# Tuning a minibinder against archaeal ribosomal protein uL24

The target was the archaeal large ribosomal subunit protein uL24.

Target sequence: MKKTTSQQARKQRKWRANAPLHKRQKMVSAPLSEEIKKKYKRNALPVRKKDTVKIMRGNMRGHTGEVVRVDLKTLKIFVHGVTAKKADGKDKERPIDPSNVQIIELSEEDKKRREVLSRKLEAK

Starting minibinder: GEEEERRILERFIDLLNQAIEMVSDEEKRAKIRRVIELLRERGPDAYEDIAELVGGDDDVAYIVQYAMFLVMEEANQ

Here is the predicted structure of the unmutated complex.
Amino acid sequence: MKKTTSQQARKQRKWRANAPLHKRQKMVSAPLSEEIKKKYKRNALPVRKKDTVKIMRGNMRGHTGEVVRVDLKTLKIFVHGVTAKKADGKDKERPIDPSNVQIIELSEEDKKRREVLSRKLEAK
Amino acid sequence: GEEEERRILERFIDLLNQAIEMVSDEEKRAKIRRVIELLRERGPDAYEDIAELVGGDDDVAYIVQYAMFLVMEEANQ
Repeated sequence: MKKTTSQQARKQRKWRANAPLHKRQKMVSAPLSEEIKKKYKRNALPVRKKDTVKIMRGNMRGHTGEVVRVDLKTLKIFVHGVTAKKADGKDKERPIDPSNVQIIELSEEDKKRREVLSRKLEAK
Repeated sequence: GEEEERRILERFIDLLNQAIEMVSDEEKRAKIRRVIELLRERGPDAYEDIAELVGGDDDVAYIVQYAMFLVMEEANQ
């Protein structure tokens, strides 16, 4: 029994194409508030630690807080004040899907870096 | 097409090479070079390894994310 068609297609895609790139992209981005959209002329940006986000869906809808961590393996973010209690009574930060938040303020330490990085990469 | 997808990967690598010029910290530069090596060796199959490699450095992680964001934005136009 031959599975050559499936293996050949996968081999060719790996060899010649980045179609898996779109399906395998490891990007944690979130929509921007209207103010930030106008400044950066984009609808979304990758989320960074210390950005301020607003939860747009779920039982924490309306909550704002700083991003305390971005997990690129699970593609989740963690926001200050969004936690769940563990069995030992300590709070554990609850992972949040970045599609459910809106970036309302960029981190201050990173504003200069983002502006420089954006202009240099976009100019090419 | 498949040639266009190869061009997307090459564009991503090109942006990462340019980003190294903006980083003075040699450890961060080395991490970005390692990301580029992984991309050249494994293409899209490298992304889990890349996520693990850069996940401990917020600066490098963001640089990689932003470059990918720009590449995908270009590809979707």

All structures and binding effects here were computed rather than measured, and may be mistaken.

## Trial 1

The binder received glutamate in place of Arg7, methionine in place of Pro44, alanine in place of Tyr47 and lysine in place of Gln65. Arg7 had no lasting contact, Pro44 and Tyr47 touched target Pro20, Arg24 and Lys26, and Gln65 hydrogen-bonded to the target's backbone.

Upon these mutations, the complex was predicted to form far less readily. No reliable pose emerged; lysine may suit this basic surface poorly, but it was not tested alone.

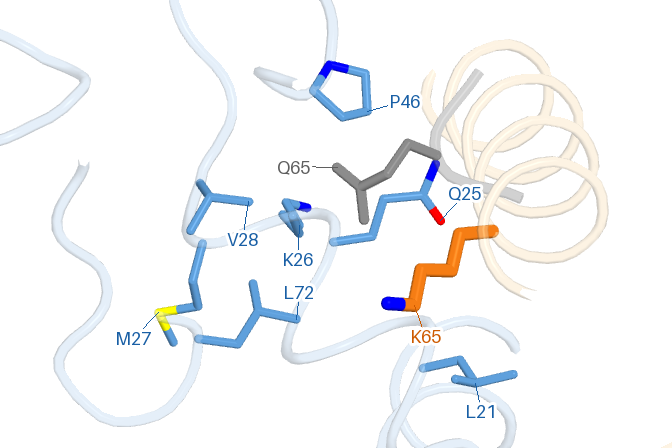
Lysine in place of Gln65 near target Lys26 and Val28, with the old side chain gray, the new orange and target residues blue. Each close-up shows one of several predicted models, with close polar atoms joined by dashes; the text goes by what most predictions agree on, which may be fewer bonds.

## Trial 2

Leucine went in place of Ile8, glutamine in place of Glu21, phenylalanine in place of Glu48 and valine in place of Phe69. The first three had met target Leu21, Lys120 and, faintly, Lys26, while Phe69 covered target Met27, Arg42, Ala44, Leu45 and Pro46.

Predicted affinity was compromised. Val69 reached only target Pro46, and the Lys120 salt bridge vanished; either loss could have contributed.

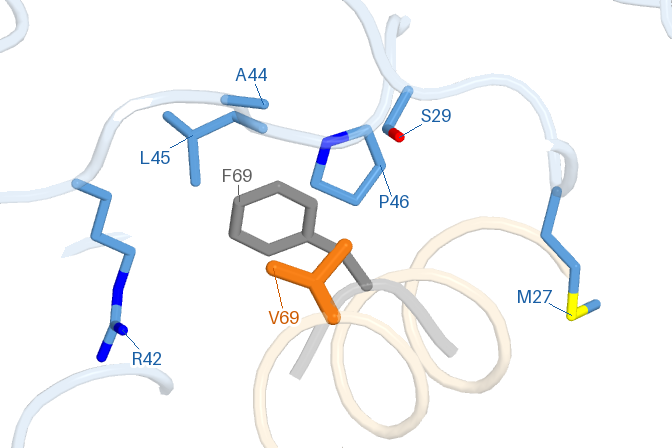
Valine in place of Phe69, with target Met27 and Pro46.

## Trial 3

Helix 1 took asparagine in place of Arg6, which grazed target Arg16, and aspartate in place of Arg11, which lay against target Lys124.

Our model estimated that binding hardly changed. Neither newcomer held a contact, suggesting that both arginines were peripheral.

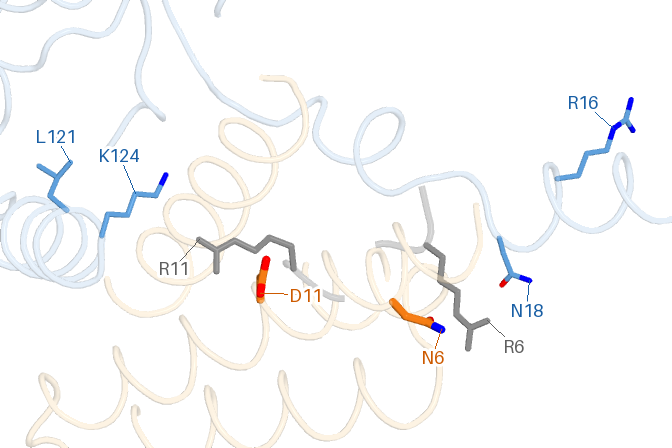
Asparagine in place of Arg6 and aspartate in place of Arg11, near target Arg16 and Lys124.

## Trial 4

Histidine in place of the lightly engaged Arg6 accompanied tryptophan in place of Phe69, the ring covering target Met27 and Pro46.

In silico, the pair lowered affinity. There was no dependable pose, but since position 6 had tolerated asparagine, an oversized ring at 69 was the likelier cause.

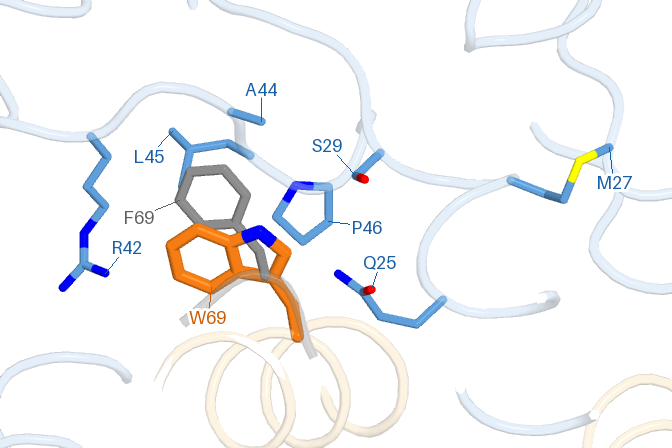
Tryptophan in place of Phe69, with target Met27, Arg42 and Pro46.

## Trial 5

Helix 4 received phenylalanine in place of Tyr66, which touched target Leu45, Pro46 and Leu117 and hydrogen-bonded to Ser118.

Upon this mutation, the modelled complex formed about as readily. Phe66 rested on target Pro46, Arg114 and Leu117, so the hydroxyl appeared dispensable.

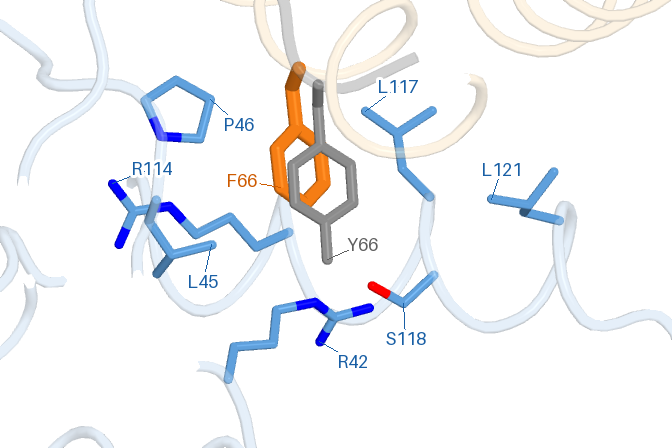
Phenylalanine in place of Tyr66, near target Pro46, Leu117 and Ser118.

## Trial 6

Glutamine went in place of Ala61, which just brushed target Leu72 from helix 4.

Predicted affinity improved, and this became the current lead. Gln61 leaned on target Leu72 and hydrogen-bonded to the backbone of Val70. Its length and amide probably reached a partner that alanine could not.

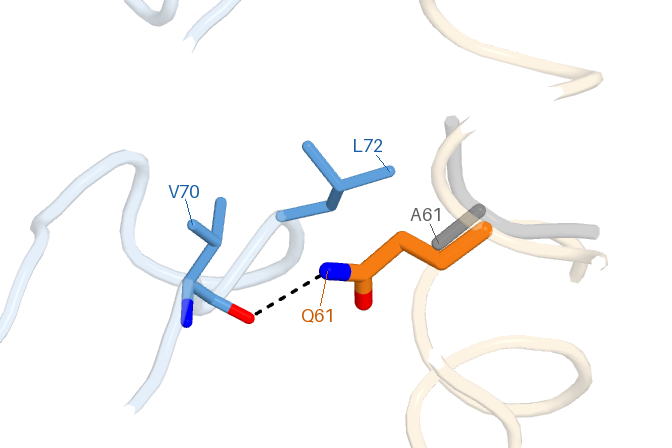
Glutamine in place of Ala61, beside target Val70 and Leu72.

## Trial 7

Methionine went in place of Gln65, which in the current lead touched target Pro46 and Leu72 and hydrogen-bonded to the backbone of Val47.

Our model estimated that this diminished binding. Met65 retained only target Leu72. Although similar in size, methionine lacks an amide, which likely left the target's backbone without a partner.

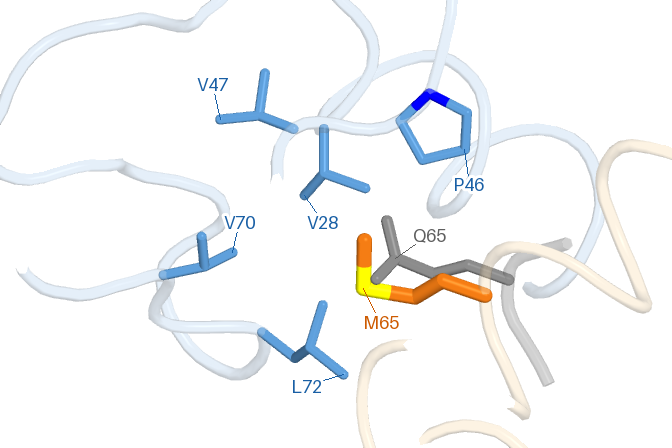
Methionine in place of Gln65, near target Pro46, Val47 and Leu72.

## Trial 8

This trial put lysine in place of Arg11, glutamine in place of Glu48, methionine in place of Glu52 and glutamine in place of Asp58. The first two scarcely met the target; the others formed salt bridges with target Lys73 and Lys49, respectively.

In silico, affinity fell. Gln58 found the backbone of target Val70, but the pose shifted and both bridges disappeared. Removing three acids may have weakened attraction to this basic target.

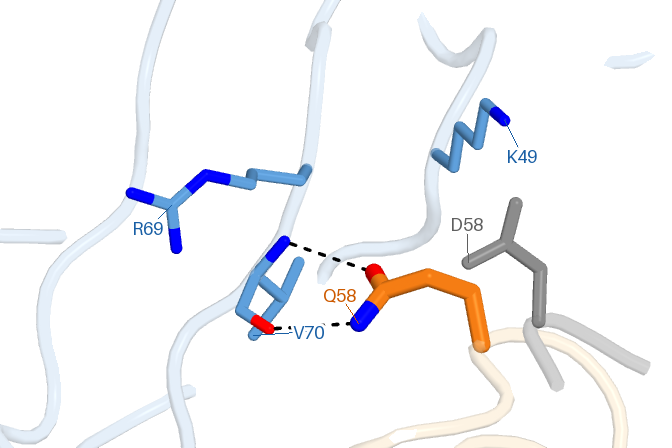
Glutamine in place of Asp58, with target Lys49, Arg69 and Val70.

## Trial 9

Aspartate went in place of Ala51, which nestled against target Leu72 and Lys73, and histidine in place of Glu73, the salt-bridge partner of target Arg42.

Upon these mutations, the complex was predicted to form much less readily. His73 only skimmed target Arg42, while Asp51 sat against Leu72. A lost bridge and a charge beside a hydrophobic residue were both plausible costs.

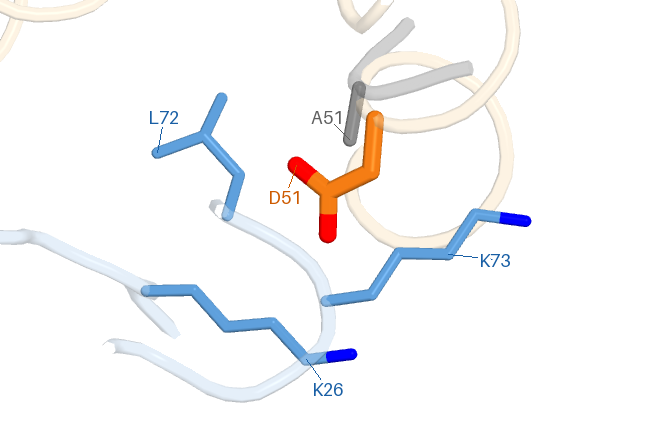
Aspartate in place of Ala51, beside target Leu72 and Lys73.

## Trial 10

The binder took arginine in place of Gln18, threonine in place of Met22, histidine in place of Tyr47 and phenylalanine in place of Tyr66. Gln18 had touched target Lys124; Met22, target Val116, Leu117 and Lys120; Tyr47, target Leu21 and Arg24; and Tyr66, target Pro46 and Leu117.

Predicted affinity improved, and all four joined Gln61 in the current lead. Arg18 and His47 hydrogen-bonded to the backbones of target Ala123 and Leu72, respectively, while Thr22 and Phe66 kept packing against the target. The new bonds may have helped, though no single mutation could be credited.

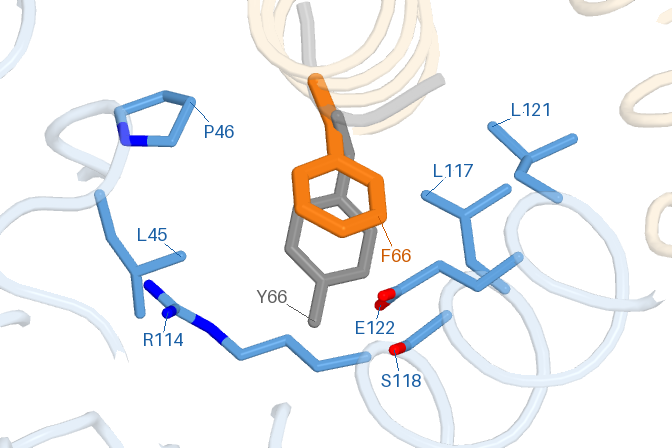
Phenylalanine in place of Tyr66, with target Pro46, Leu117 and Ser118.

## Trial 11

Helix 1 received lysine in place of Leu15, which rested on target Leu121.

Our model estimated essentially unchanged binding. Lys15 hydrogen-bonded to that leucine's backbone, perhaps offsetting the lost hydrophobic contact. The current lead kept Leu15.

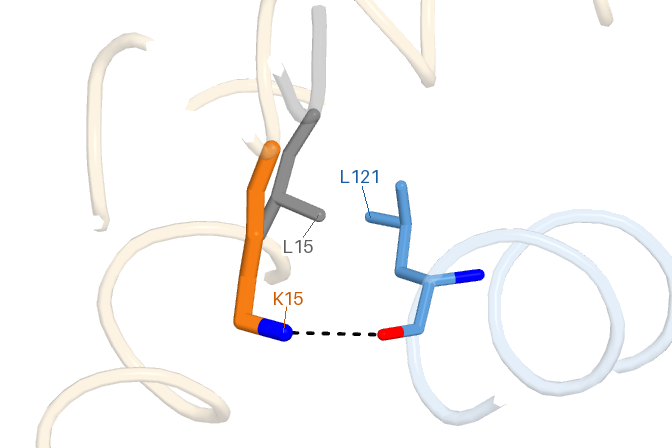
Lysine in place of Leu15, beside target Leu121.

## Trial 12

Lysine went in place of Ala19, which lay just within reach of target Leu117 and Leu121.

In silico, this lowered affinity. Lys19 found no stable partner, the pose moved, and binder Arg18 lost its contacts. A long, charged side chain probably fitted poorly beside those leucines.

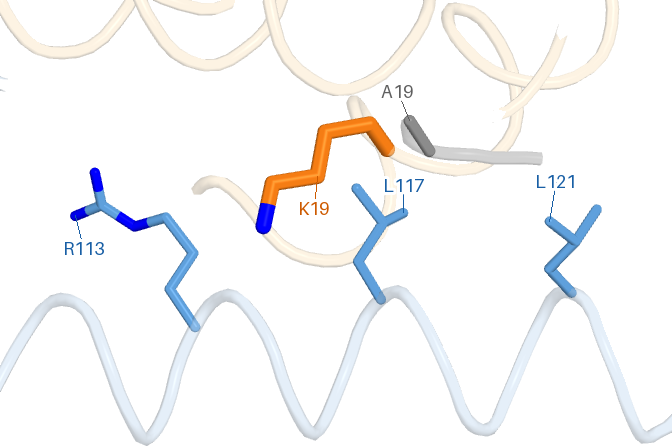
Lysine in place of Ala19, near target Leu117 and Leu121.

## Trial 13

Tryptophan went in place of Gln61, which bonded to the backbone of target Val70, and valine in place of Phe66, which covered target Pro46, Leu117 and Ser118.

Upon these mutations, the modelled complex formed far less readily. In a shifted pose, Trp61 touched only target Leu72 and Val66 only target Leu117. Losing both a hydrogen bond and aromatic packing probably loosened helix 4.

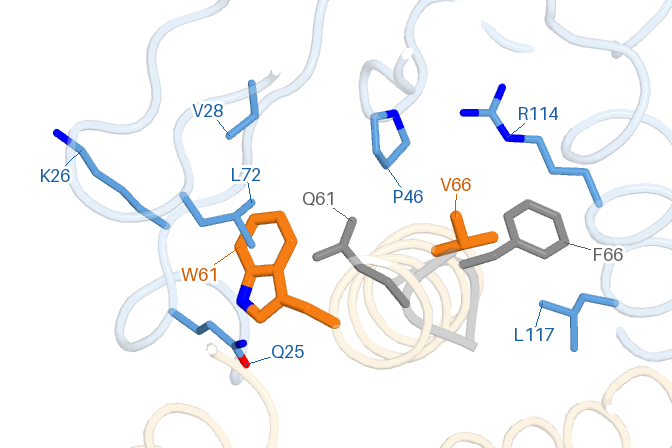
Tryptophan in place of Gln61 and valine in place of Phe66, with target Pro46, Leu72 and Leu117.

## Trial 14

This trial put isoleucine in place of both Arg11 and Asp45, tyrosine in place of Asp59 and tryptophan in place of Gln65. Arg11 grazed target Leu121, Asp45 paired with target Arg13, Asp59 with target Arg48 and Arg113, and Gln65 bonded to the backbone of target Val28.

Predicted affinity was severely compromised. No credible pose remained to explain why, though the missing acids and amide were reasonable suspects.

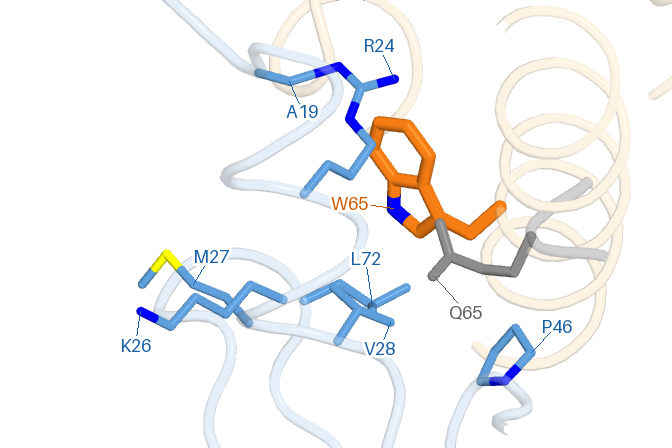
Tryptophan in place of Gln65, near target Val28, Pro46 and Leu72.

## Trial 15

Glutamate went in place of Asp58, which paired with target Lys49, and tyrosine in place of Phe69, which spanned the patch around target Ala44.

Our model estimated little change in binding. Glu58 still touched target Lys49, without the salt bridge, while Tyr69 kept most ring contacts and bonded to the backbone of target Ala44. A six-membered ring seemed to suit this patch.

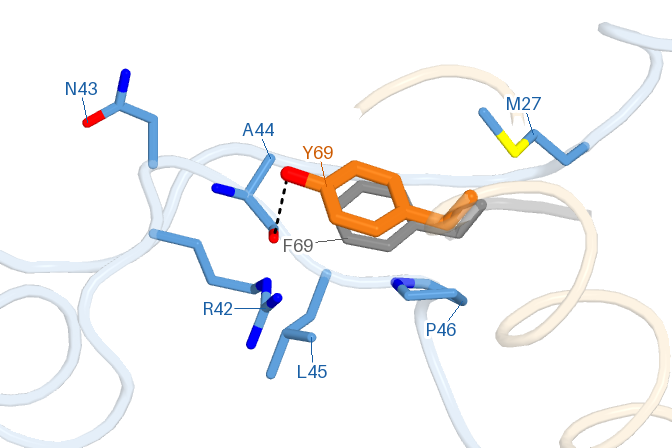
Tyrosine in place of Phe69, with target Met27, Ala44 and Pro46.

## Trial 16

Helix 3 took glutamine in place of Asp45, the partner of target Arg13, and glutamate in place of His47, which touched target Lys26 and the backbone of Leu72.

In silico, affinity stayed about level. Gln45 merely brushed target Ala17, but Glu47 formed a possibly compensating salt bridge with target Arg24.

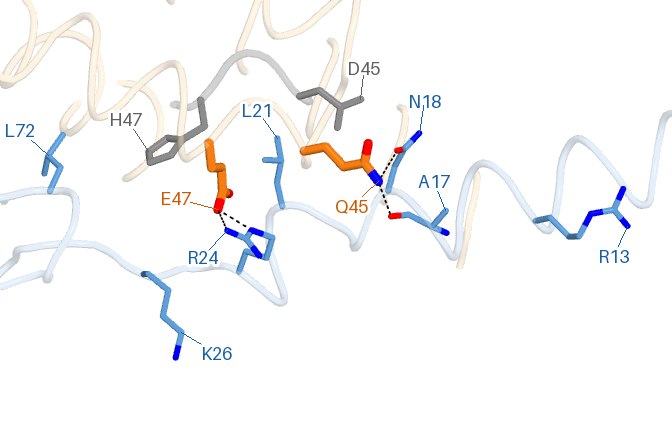
Glutamine in place of Asp45 and glutamate in place of His47, near target Arg13, Arg24 and Lys26.

## Trial 17

Aspartate in place of Ala51 returned alone, again replacing the methyl group against target Leu72 and Lys73.

Upon this mutation, the complex was predicted to form far less readily. The binder shifted, leaving Asp51 grazing target Gln25 and breaking the salt bridge between binder Glu21 and target Lys120. Aspartate alone therefore sufficed, probably because this snug spot could not accommodate a larger, charged group.

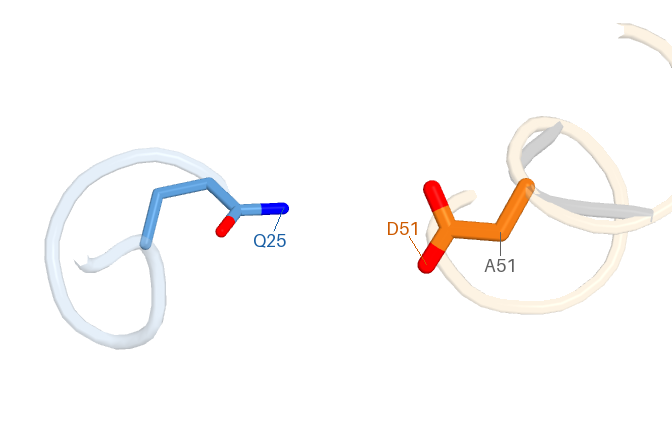
Aspartate in place of Ala51 near target Gln25, with the old binder overlaid on the new pose.

## Trial 18

The binder received aspartate in place of Glu4, glutamine in place of Glu21, asparagine in place of Asp58 and leucine in place of Met68. Glu4 had no regular partner, Glu21 and Asp58 paired with target Lys120 and Lys49, and Met68 touched target Met27.

Predicted affinity was essentially unaltered. Gln21 and Asn58 hydrogen-bonded to the same lysines, apparently standing in for the salt bridges, and Leu68 stayed on target Met27.

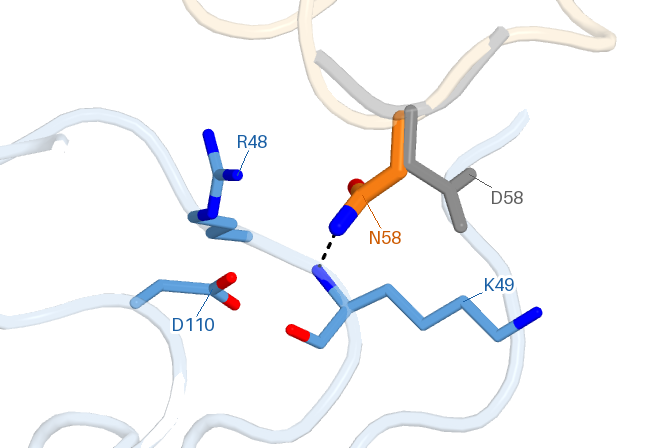
Asparagine in place of Asp58, beside target Arg48 and Lys49.

## Trial 19

Serine went in place of Gly1 and lysine in place of the binder's Arg42; neither original had a persistent target contact.

Our model estimated that the pair boosted binding, making this the current lead. Neither new residue engaged the target. Binder Met72 gained a contact with target His22, but the contacts offered no clear explanation.

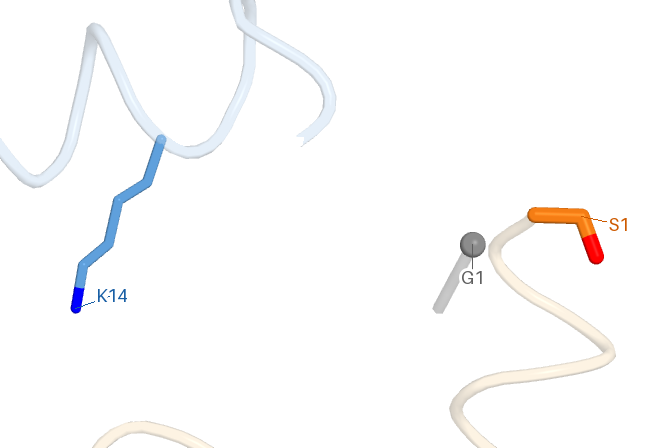
Serine in place of Gly1, with target Lys14.

## What the predictions favor

The best design came from trial 19 and was predicted to bind far better than the start, with a confidently modelled interface. It carried Ser1, Arg18, Thr22, Lys42, His47, Gln61 and Phe66.

Final sequence: SEEEERRILERFIDLLNRAIETVSDEEKRAKIRRVIELLREKGPDAHEDIAELVGGDDDVQYIVQFAMFLVMEEANQ

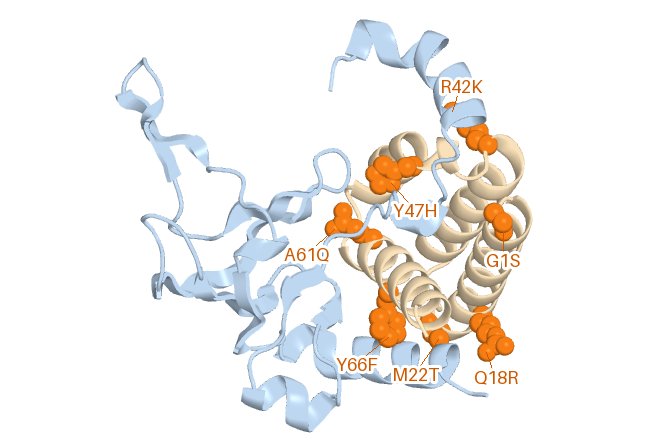
The final complex, with the target pale blue, the binder pale orange and changed side chains as orange spheres.

Helix 4 carried most of the interface. The predictions favor phenylalanine or tyrosine at binder positions 66 and 69, around target Pro46, and glutamines at 61 and 65 to hydrogen-bond with the target's backbone.

Around that core, they favor acids facing the target's basic residues. Binder Glu52, Asp59 and Glu73 were replaced only alongside other mutations, so their individual worth remained uncertain, while positions 21 and 58 tolerated amides.

The predictions favor keeping Ala19 and Ala51 small and uncharged, and argue against methionine at 65. More tentatively, since these came in combinations, they disfavor valine at 66 or 69 and tryptophan at 61, 65 or 69.